# Mutations in a minibinder against ClpS

The target is the ATP-dependent Clp protease adapter protein ClpS from a Deltaproteobacteria bacterium.

Target sequence: MQMASGGKKDNNRRDGERKEGIGVLEREKVNTKRPKLYRVILHNDDYTTQEFVTHVLVLFFHKSPTEAAHLMLQAHMTGIATIGVYTKDIAESKVNKVMDYARENEHPLLLSMEPDE

Starting binder sequence: GEVELELNENTHFYISDSPTGPFRQVAADSTEVPDEVKEFAKENPDKTWIFVFLIDEDGNYYFDEEPYKPGEKIKFRRVKQ

The two are predicted to dock like this:
């Protein structure tokens, strides 16, 4: 019988209540949210050009030219490089957006994501 | 963090006139900085980008923290996989 409805018809907006009911609380949950994080991984391939990879890292991941080059060269030398760590929704959005962009530009660039544990 | 490492035969130099490439790999076959890398850096230091990649004897990977400038000590950072 939890929640939702707590004390709440004062119509003072409680931000948490936008979703459901109006957040009431006799006792706040101690639970602090720690969103699960995902690392986005750049994969090496023999066809995507170096310039396109660095371009993508700068444009979509906001890397400096130096960091973009390091990530691209790391992927070249070791097979993969971690581009960054993001919440799940952001990681999914970046992966999908970048891979769509790569396909539009005829590059087989592969990104993936996995839990950052 | 930053680590001190000596160059080895598994050290790779990547050189370009642009920070985003394309990069050319210079053969890693000694513990010294190749003459080709030194000559490249002298031509136009404002358009010279050199990155140094090193694999140690345990198989760990390192990159320079900042673009390499000949004559300066290379500061390495371990690469996480």
């Amino acid at each position: 019988m939890q929640m939702a409805s707590g004390g709440k018809k004062d119509n003072n907006r409680r931000d948490g209540e936008r979703k459901e009911g109006i957040g009431v609380l006799e006792r706040e949950k101690v639970n602090t949210k720690r969103p699960k994080l995902y690392r986005v991984i750049l994969h090496n391939d023999d066809y995507t050009t170096q310039e396109f990879v660095t371009h993508v890292l700068v444009l979509f991941f906001h890397k400096s030219p130096t960091e973009a080059a390091h990530l691209m060269l790391q992927a070249h030398m070791t097979g993969i490089a971690t581009i960054g760590v993001y919440t799940k929704d952001i990681a999914e959005s970046k992966v999908n957006k970048v891979m769509d962009y790569a396909r539009e530009n005829e590059h087989p660039l592969l990104l993936s994501m996995e839990p950052d544990e | 963090g930053e680590v001190e490492l000596e160059l080895n035969e598994n050290t790779h130099f990547y050189i370009s006139d642009s920070p985003t490439g394309p990069f050319r790999q210079v053969a890693a076959d000694s513990t010294e900085v190749p003459d080709e890398v030194k000559e490249f850096a002298k031509e136009n230091p404002d358009k010279t980008w050199i990155f140094v990649f090193l694999i140690d004897e345990d198989g760990n990977y390192y990159f320079d923290e900042e673009p390499y400038k000949p004559g300066e000590k290379i500061k390495f950072r371990r690469v996480k996989q």

All structures and binding outcomes described here come from computation, not from measurement.

(1) The first mutant changes F to W at binder position 51 and E to A at position 65. F51, on strand 3, lies against the target's helical residues T66, A69, H70 and L73, while loop residue E65 only grazes target H70. The pair is predicted to impair binding severely. No reliable complex emerges; the larger indole may fit poorly against the helix, though the mutations are not tested separately.

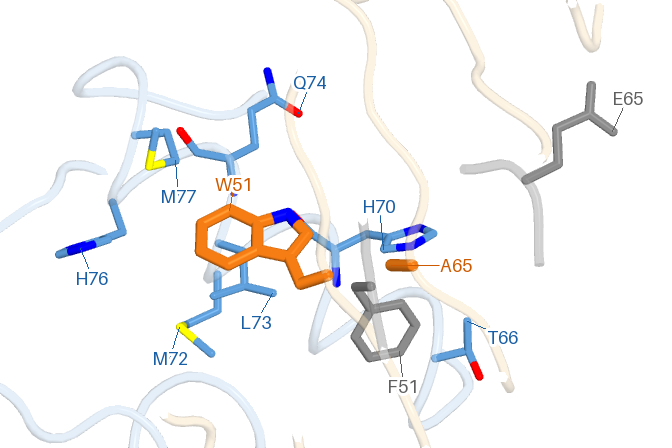
F to W at position 51 and E to A at position 65, overlaid on the parent complex near target T66, H70 and L73, with old side chains gray, new ones orange and target residues blue. Each close-up shows one of several predicted models, with close polar atoms joined by dashes; some don't hold up in repeat predictions, and the text doesn't count them.

(2) P to N at position 22 is combined with F to Y at position 51. The loop proline rests on target E51, and the phenylalanine covers target T66, A69, H70 and L73. Binding is predicted to improve, and this mutant becomes the parent sequence. Y51 keeps those contacts, while N22 forms a backbone hydrogen bond with target Q50 and binder T20 and G21 gain hydrogen bonds to target E51. Removing proline may let the loop settle against these polar groups, although the tyrosine could also contribute.

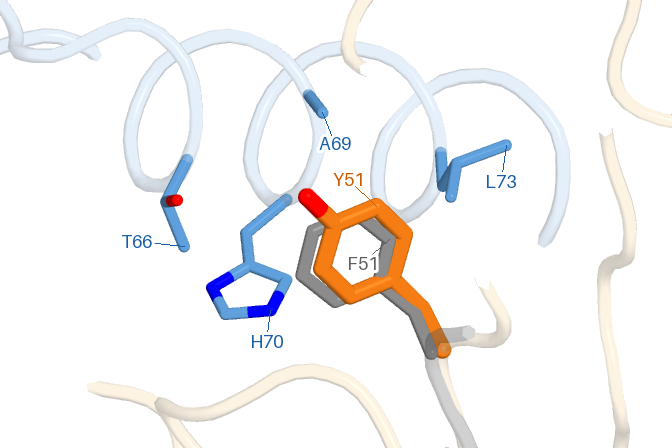
F to Y at position 51, with target T66, A69, H70 and L73.

(3) F to I at position 23 alters a loop residue that contacts target M72 and L73 and has a backbone hydrogen bond with Q50. The mutation is predicted to impair binding greatly. Isoleucine retains these interactions and adds target A69, but binder T20 loses its hydrogen bond to target E51 and its packing against T54. The aromatic ring may therefore help position the surrounding loop.

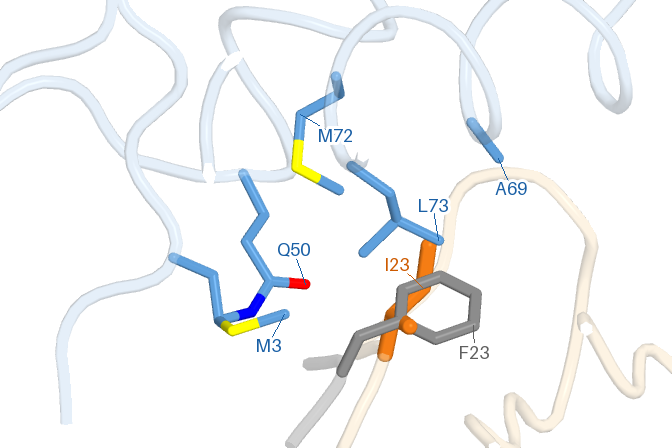
F to I at position 23, with target Q50, A69, M72 and L73.

(4) F to H at position 23 accompanies E to G at position 65. Binder F23 meets target Q50, M72 and L73, whereas E65 merely brushes target T66 and H70. Predicted binding is much impaired, and the binder cannot be placed with confidence. Histidine may be too polar for the methionine and leucine surface, and glycine may loosen its own loop.

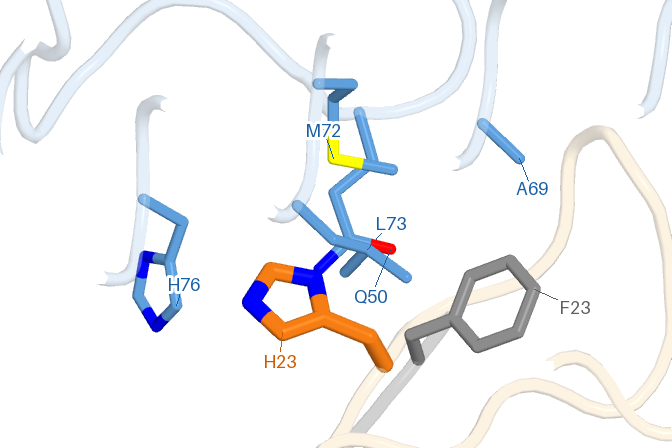
F to H at position 23, overlaid on the parent complex beside target Q50, M72 and L73.

(5) This mutant carries Y to H at position 14 and F to W at position 63. On strand 1, Y14 touches target L73 and H76; on strand 4, F63 touches target H70. Together the mutations are predicted to improve binding, and both enter the parent sequence. H14 contacts target L73 and M77, and W63 spans target H70, L73, Q74 and M77. Binder D64 gains a hydrogen bond to target H70, and binder R77 a salt bridge to target E67. The broad indole plausibly covers the helix better, even though binder F23 and F53 give up some packing.

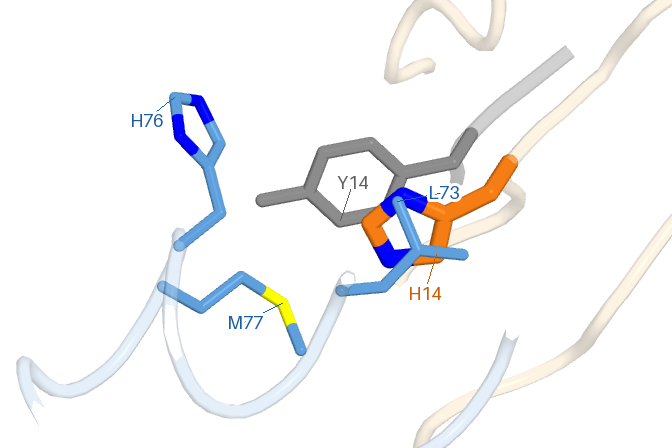
Y to H at position 14, with target L73, H76 and M77.

(6) N to R at position 22 is paired with D to N at position 64. N22 has a backbone hydrogen bond with target Q50, and D64, on strand 4, hydrogen-bonds to target H70. A large impairment of binding is predicted. R22 forms a salt bridge with target E51 and N64 has a backbone hydrogen bond with H70, but the links from binder T20 to target E51 and from binder R77 to target E67 disappear. The new charge pair apparently cannot make up for what is lost.

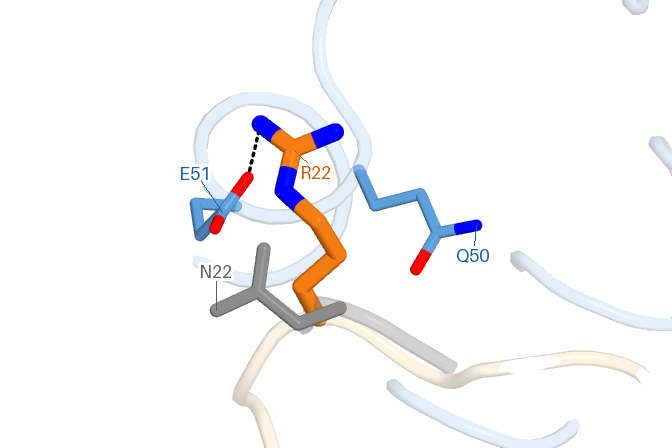
N to R at position 22, with target Q50 and E51.

(7) The mutations here are T to W at position 11, a loop site with no persistent target contact, and W to Y at position 63, which covers target H70, L73, Q74 and M77. They are predicted to impair binding sharply. W11 also finds no steady partner, and Y63 reaches only target H70. Binder D64 loses its hydrogen bond and R77 its salt bridge. The smaller ring at position 63 seems the likelier cause.

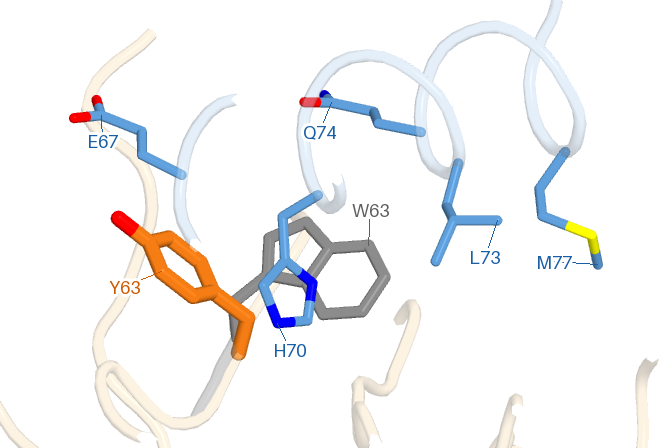
W to Y at position 63, with target E67, H70, L73, Q74 and M77.

(8) T to K at position 20 comes with R to K at position 77. Loop residue T20 hydrogen-bonds to target E51 and T54 and nestles against T54 and P65; R77, on strand 5, pairs with target E67. The change is predicted to impair binding severely, leaving no dependable model of the complex. Although lysine complements glutamate in charge, it may be too long for the threonine's niche.

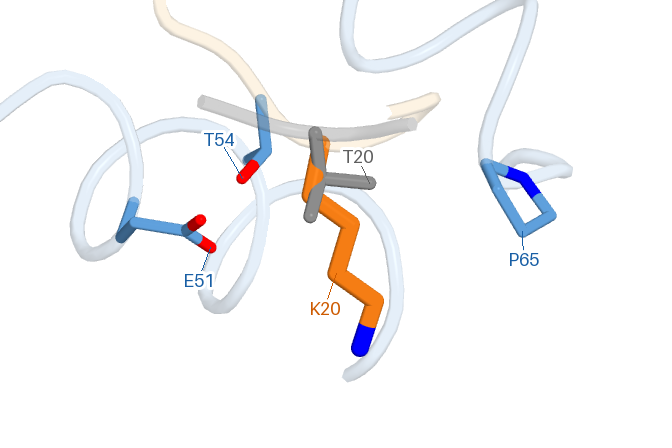
T to K at position 20, overlaid on the parent complex beside target E51, T54 and P65.

(9) H to I at position 12 replaces a strand 1 residue that has no lasting contact with the target in the parent sequence. This mutation is predicted to improve binding and is carried forward. I12 lies against target M77, and binder W63 gains a hydrogen bond to target Q74, though the salt bridge to target E67 is lost. A branched hydrocarbon probably suits both the strand and the nonpolar methionine opposite.

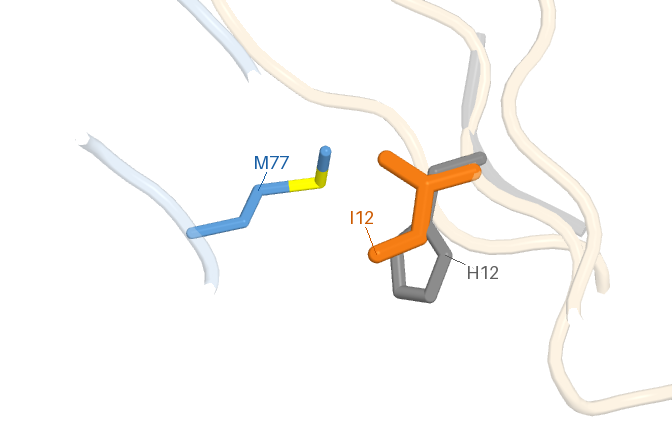
H to I at position 12, with target M77.

(10) H to V at position 14 is joined by F to V at position 23. H14 touches target L73 and M77, while F23 touches L73 and has a backbone hydrogen bond with target Q50. Binding is predicted to be heavily impaired, and no well-defined arrangement is found. The valines may be too short to reach the surface around target L73.

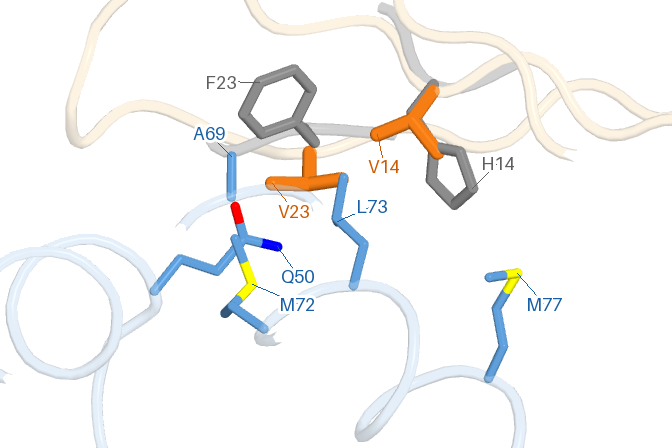
H to V at position 14 and F to V at position 23, overlaid on the parent complex near target Q50, L73 and M77.

(11) P to E at position 19 affects a loop residue that only skims target P65 and A69. It is predicted to impair binding greatly, and the binder's placement becomes uncertain. Such slight contacts do not explain the result; proline may instead hold the loop in shape.

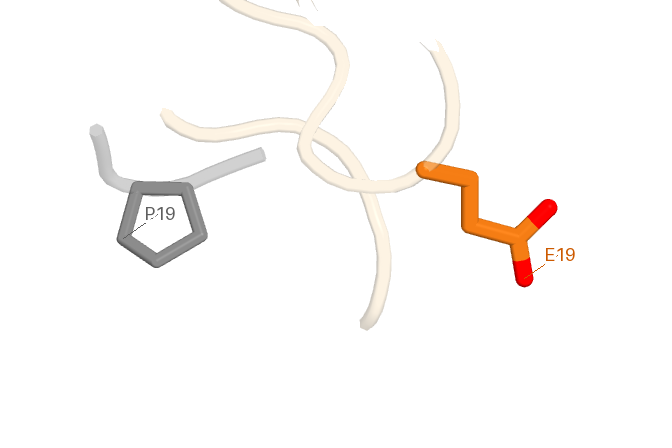
P to E at position 19, overlaid on the parent complex.

(12) F to L at position 53 changes a strand 3 residue that rests on target M77. The prediction is impaired binding. Leucine still reaches that methionine, but binder H14 and W63 no longer do, and binder S18 loses a hydrogen bond to target E51. The phenyl ring may organize its neighbors around target M77.

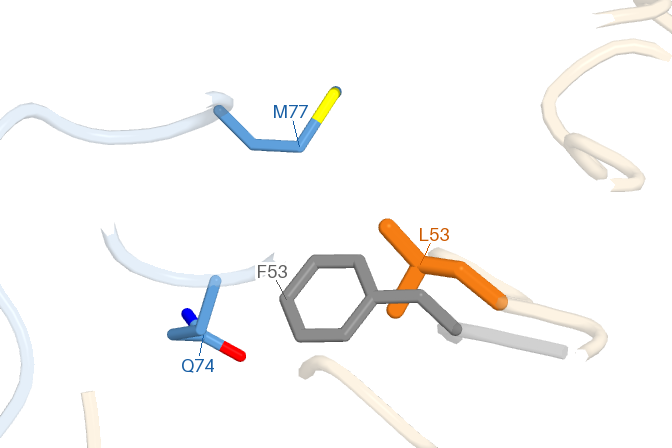
F to L at position 53, with target Q74 and M77.

(13) D to A at position 64 replaces a hydrogen-bond partner of target H70. On its own, this is predicted to impair binding severely. No trustworthy complex is obtained, which suggests that the carboxylate's interaction with the histidine helps anchor strand 4.

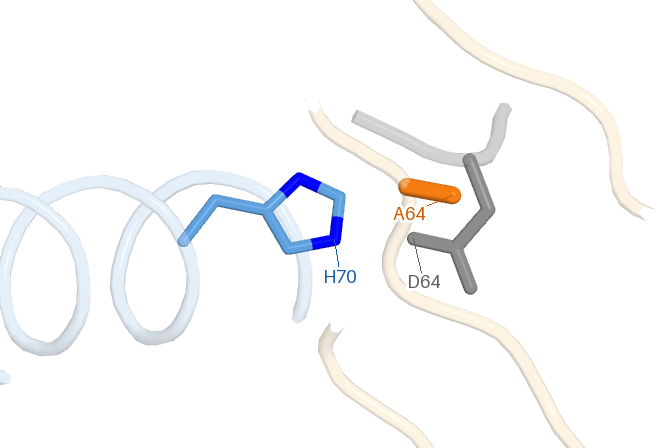
D to A at position 64, overlaid on the parent complex beside target H70.

(14) T to N at position 20 exchanges the polar residue that meets target E51, T54 and P65 for another. The exchange is predicted to impair binding. N20 keeps only the interactions with target T54, and binder S18 and G21 also lose their hydrogen bonds to target E51. Threonine's hydroxyl and methyl groups seem to fit this partly polar site better than an amide does.

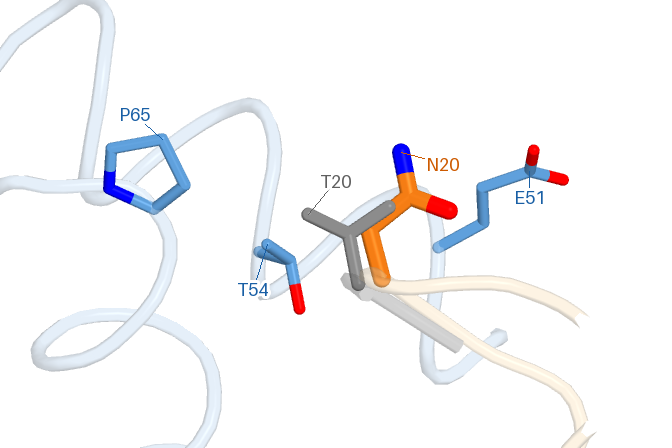
T to N at position 20, with target E51, T54 and P65.

(15) Y to L at position 51 is made alongside R to Y at position 77. Binder Y51 covers target T66, A69 and H70, and R77 now hydrogen-bonds to that histidine. Strongly impaired binding is predicted. L51 touches target A69, H70 and L73, Y77 has no stable partner, and the binder shifts, breaking the bonds from its S18 and T20 to target E51. Either mutation could underlie the displacement.

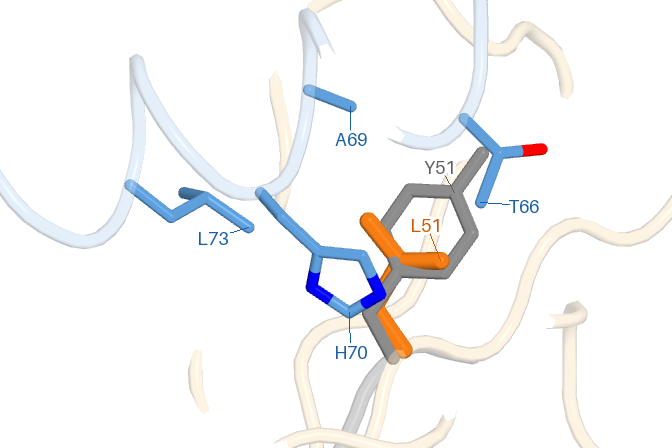
Y to L at position 51, with target T66, A69, H70 and L73.

(16) This mutant has Y to T at position 51 and Q to T at position 81. The tyrosine lies over target T66, A69 and H70, while the terminal glutamine makes no regular contact. The combination is predicted to impair binding greatly and yields no convincing bound structure. Threonine is probably too small to stand in for the ring at position 51.

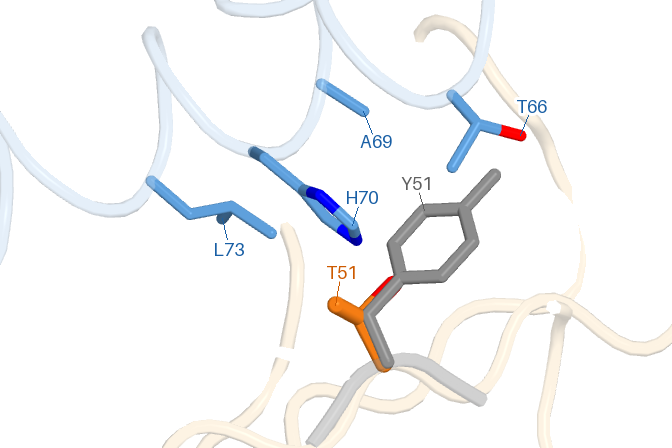
Y to T at position 51, overlaid on the parent complex beside target T66, A69, H70 and L73.

(17) N to H at position 22 and D to G at position 64 alter residues that hydrogen-bond to target Q50 and H70, respectively. Predicted binding is severely impaired. Both new residues make only glancing contact, the binder moves, and its S18, T20 and G21 all let go of target E51. Given the alanine result at position 64, losing the aspartate may be sufficient to account for this.

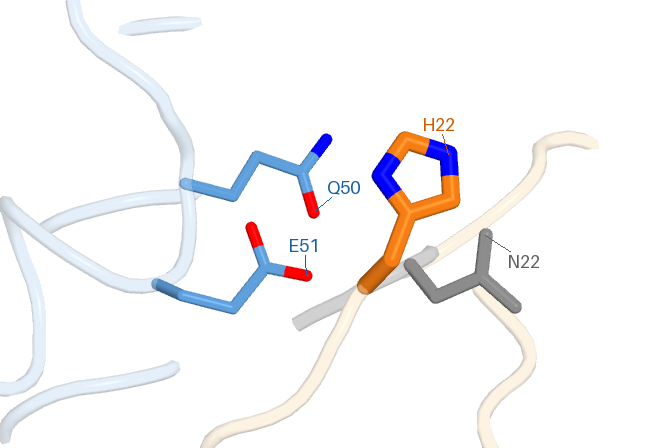
N to H at position 22, with target Q50 and E51.

(18) P to I at position 19 returns to the loop residue at the fringe of target P65 and A69. The mutation is predicted to impair binding sharply, with no clear docking geometry. Since charged and nonpolar replacements fare alike, proline's constraint on the backbone is probably what matters.

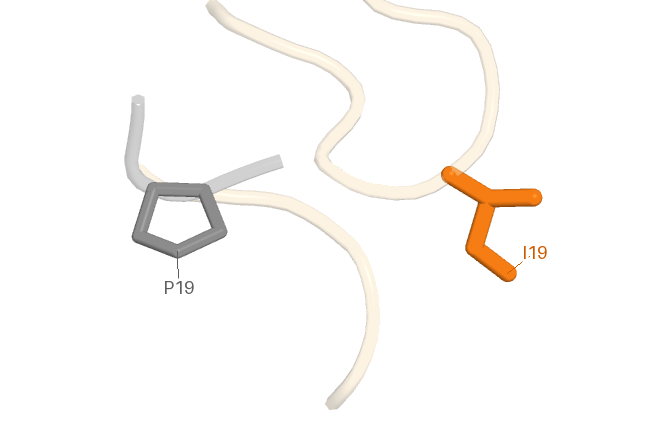
P to I at position 19, overlaid on the parent complex.

(19) Q to N at position 25 shortens a strand 2 side chain in marginal contact with target H76 and M77. A large impairment of binding is predicted. N25 grazes only H76. Elsewhere, binder G21 loses its bond to target E51, and binder W63 its contact with target L73 and bond to Q74, while other binder rings gain packing. The contacts at position 25 itself do not explain so large an effect.

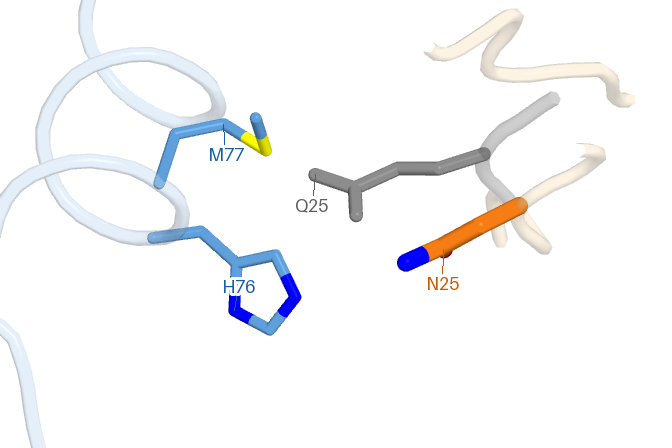
Q to N at position 25, with target H76 and M77.

The best design is mutant 9, which is predicted to bind far better than the starting binder. It carries H to I at position 12, Y to H at position 14, P to N at position 22, F to Y at position 51 and F to W at position 63.

Final binder sequence: GEVELELNENTIFHISDSPTGNFRQVAADSTEVPDEVKEFAKENPDKTWIYVFLIDEDGNYYWDEEPYKPGEKIKFRRVKQ

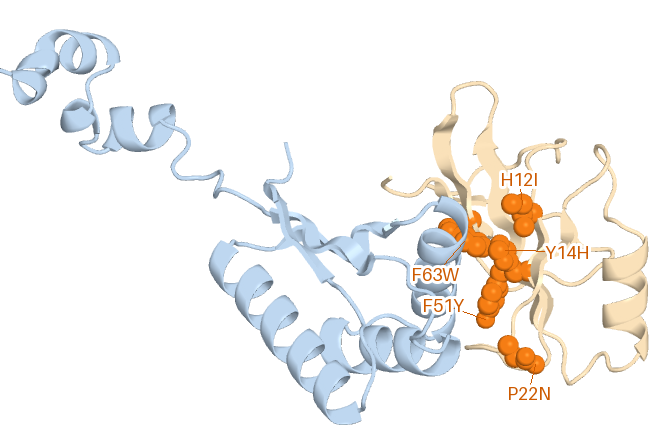
The final complex, with the target pale blue, the binder pale orange and side chains that differ from the start as orange spheres.

The predictions favor a binder that covers the target's helical surface from T66 to M77 with aromatic and nonpolar side chains. On the binder, this means tyrosine at position 51, tryptophan at 63, phenylalanine at 23 and 53, and isoleucine at 12, with H14 also meeting target L73 and M77. Of the retained mutations, only the one at position 12 is tested alone.

The favored polar contacts are an aspartate at binder position 64 facing target H70, and a loop from binder S18 to F23 that hydrogen-bonds to target Q50, E51 and T54. That loop does best with proline at 19, threonine at 20 and asparagine at 22. The predictions disfavor smaller side chains at positions 23 and 53, and replacement of P19, T20, D64 or even the peripheral Q25. On the less certain evidence of paired mutations, they also disfavor tryptophan or a nonaromatic residue at 51, a smaller ring at 63, and long positive side chains at 20 or 22, despite the target glutamate nearby.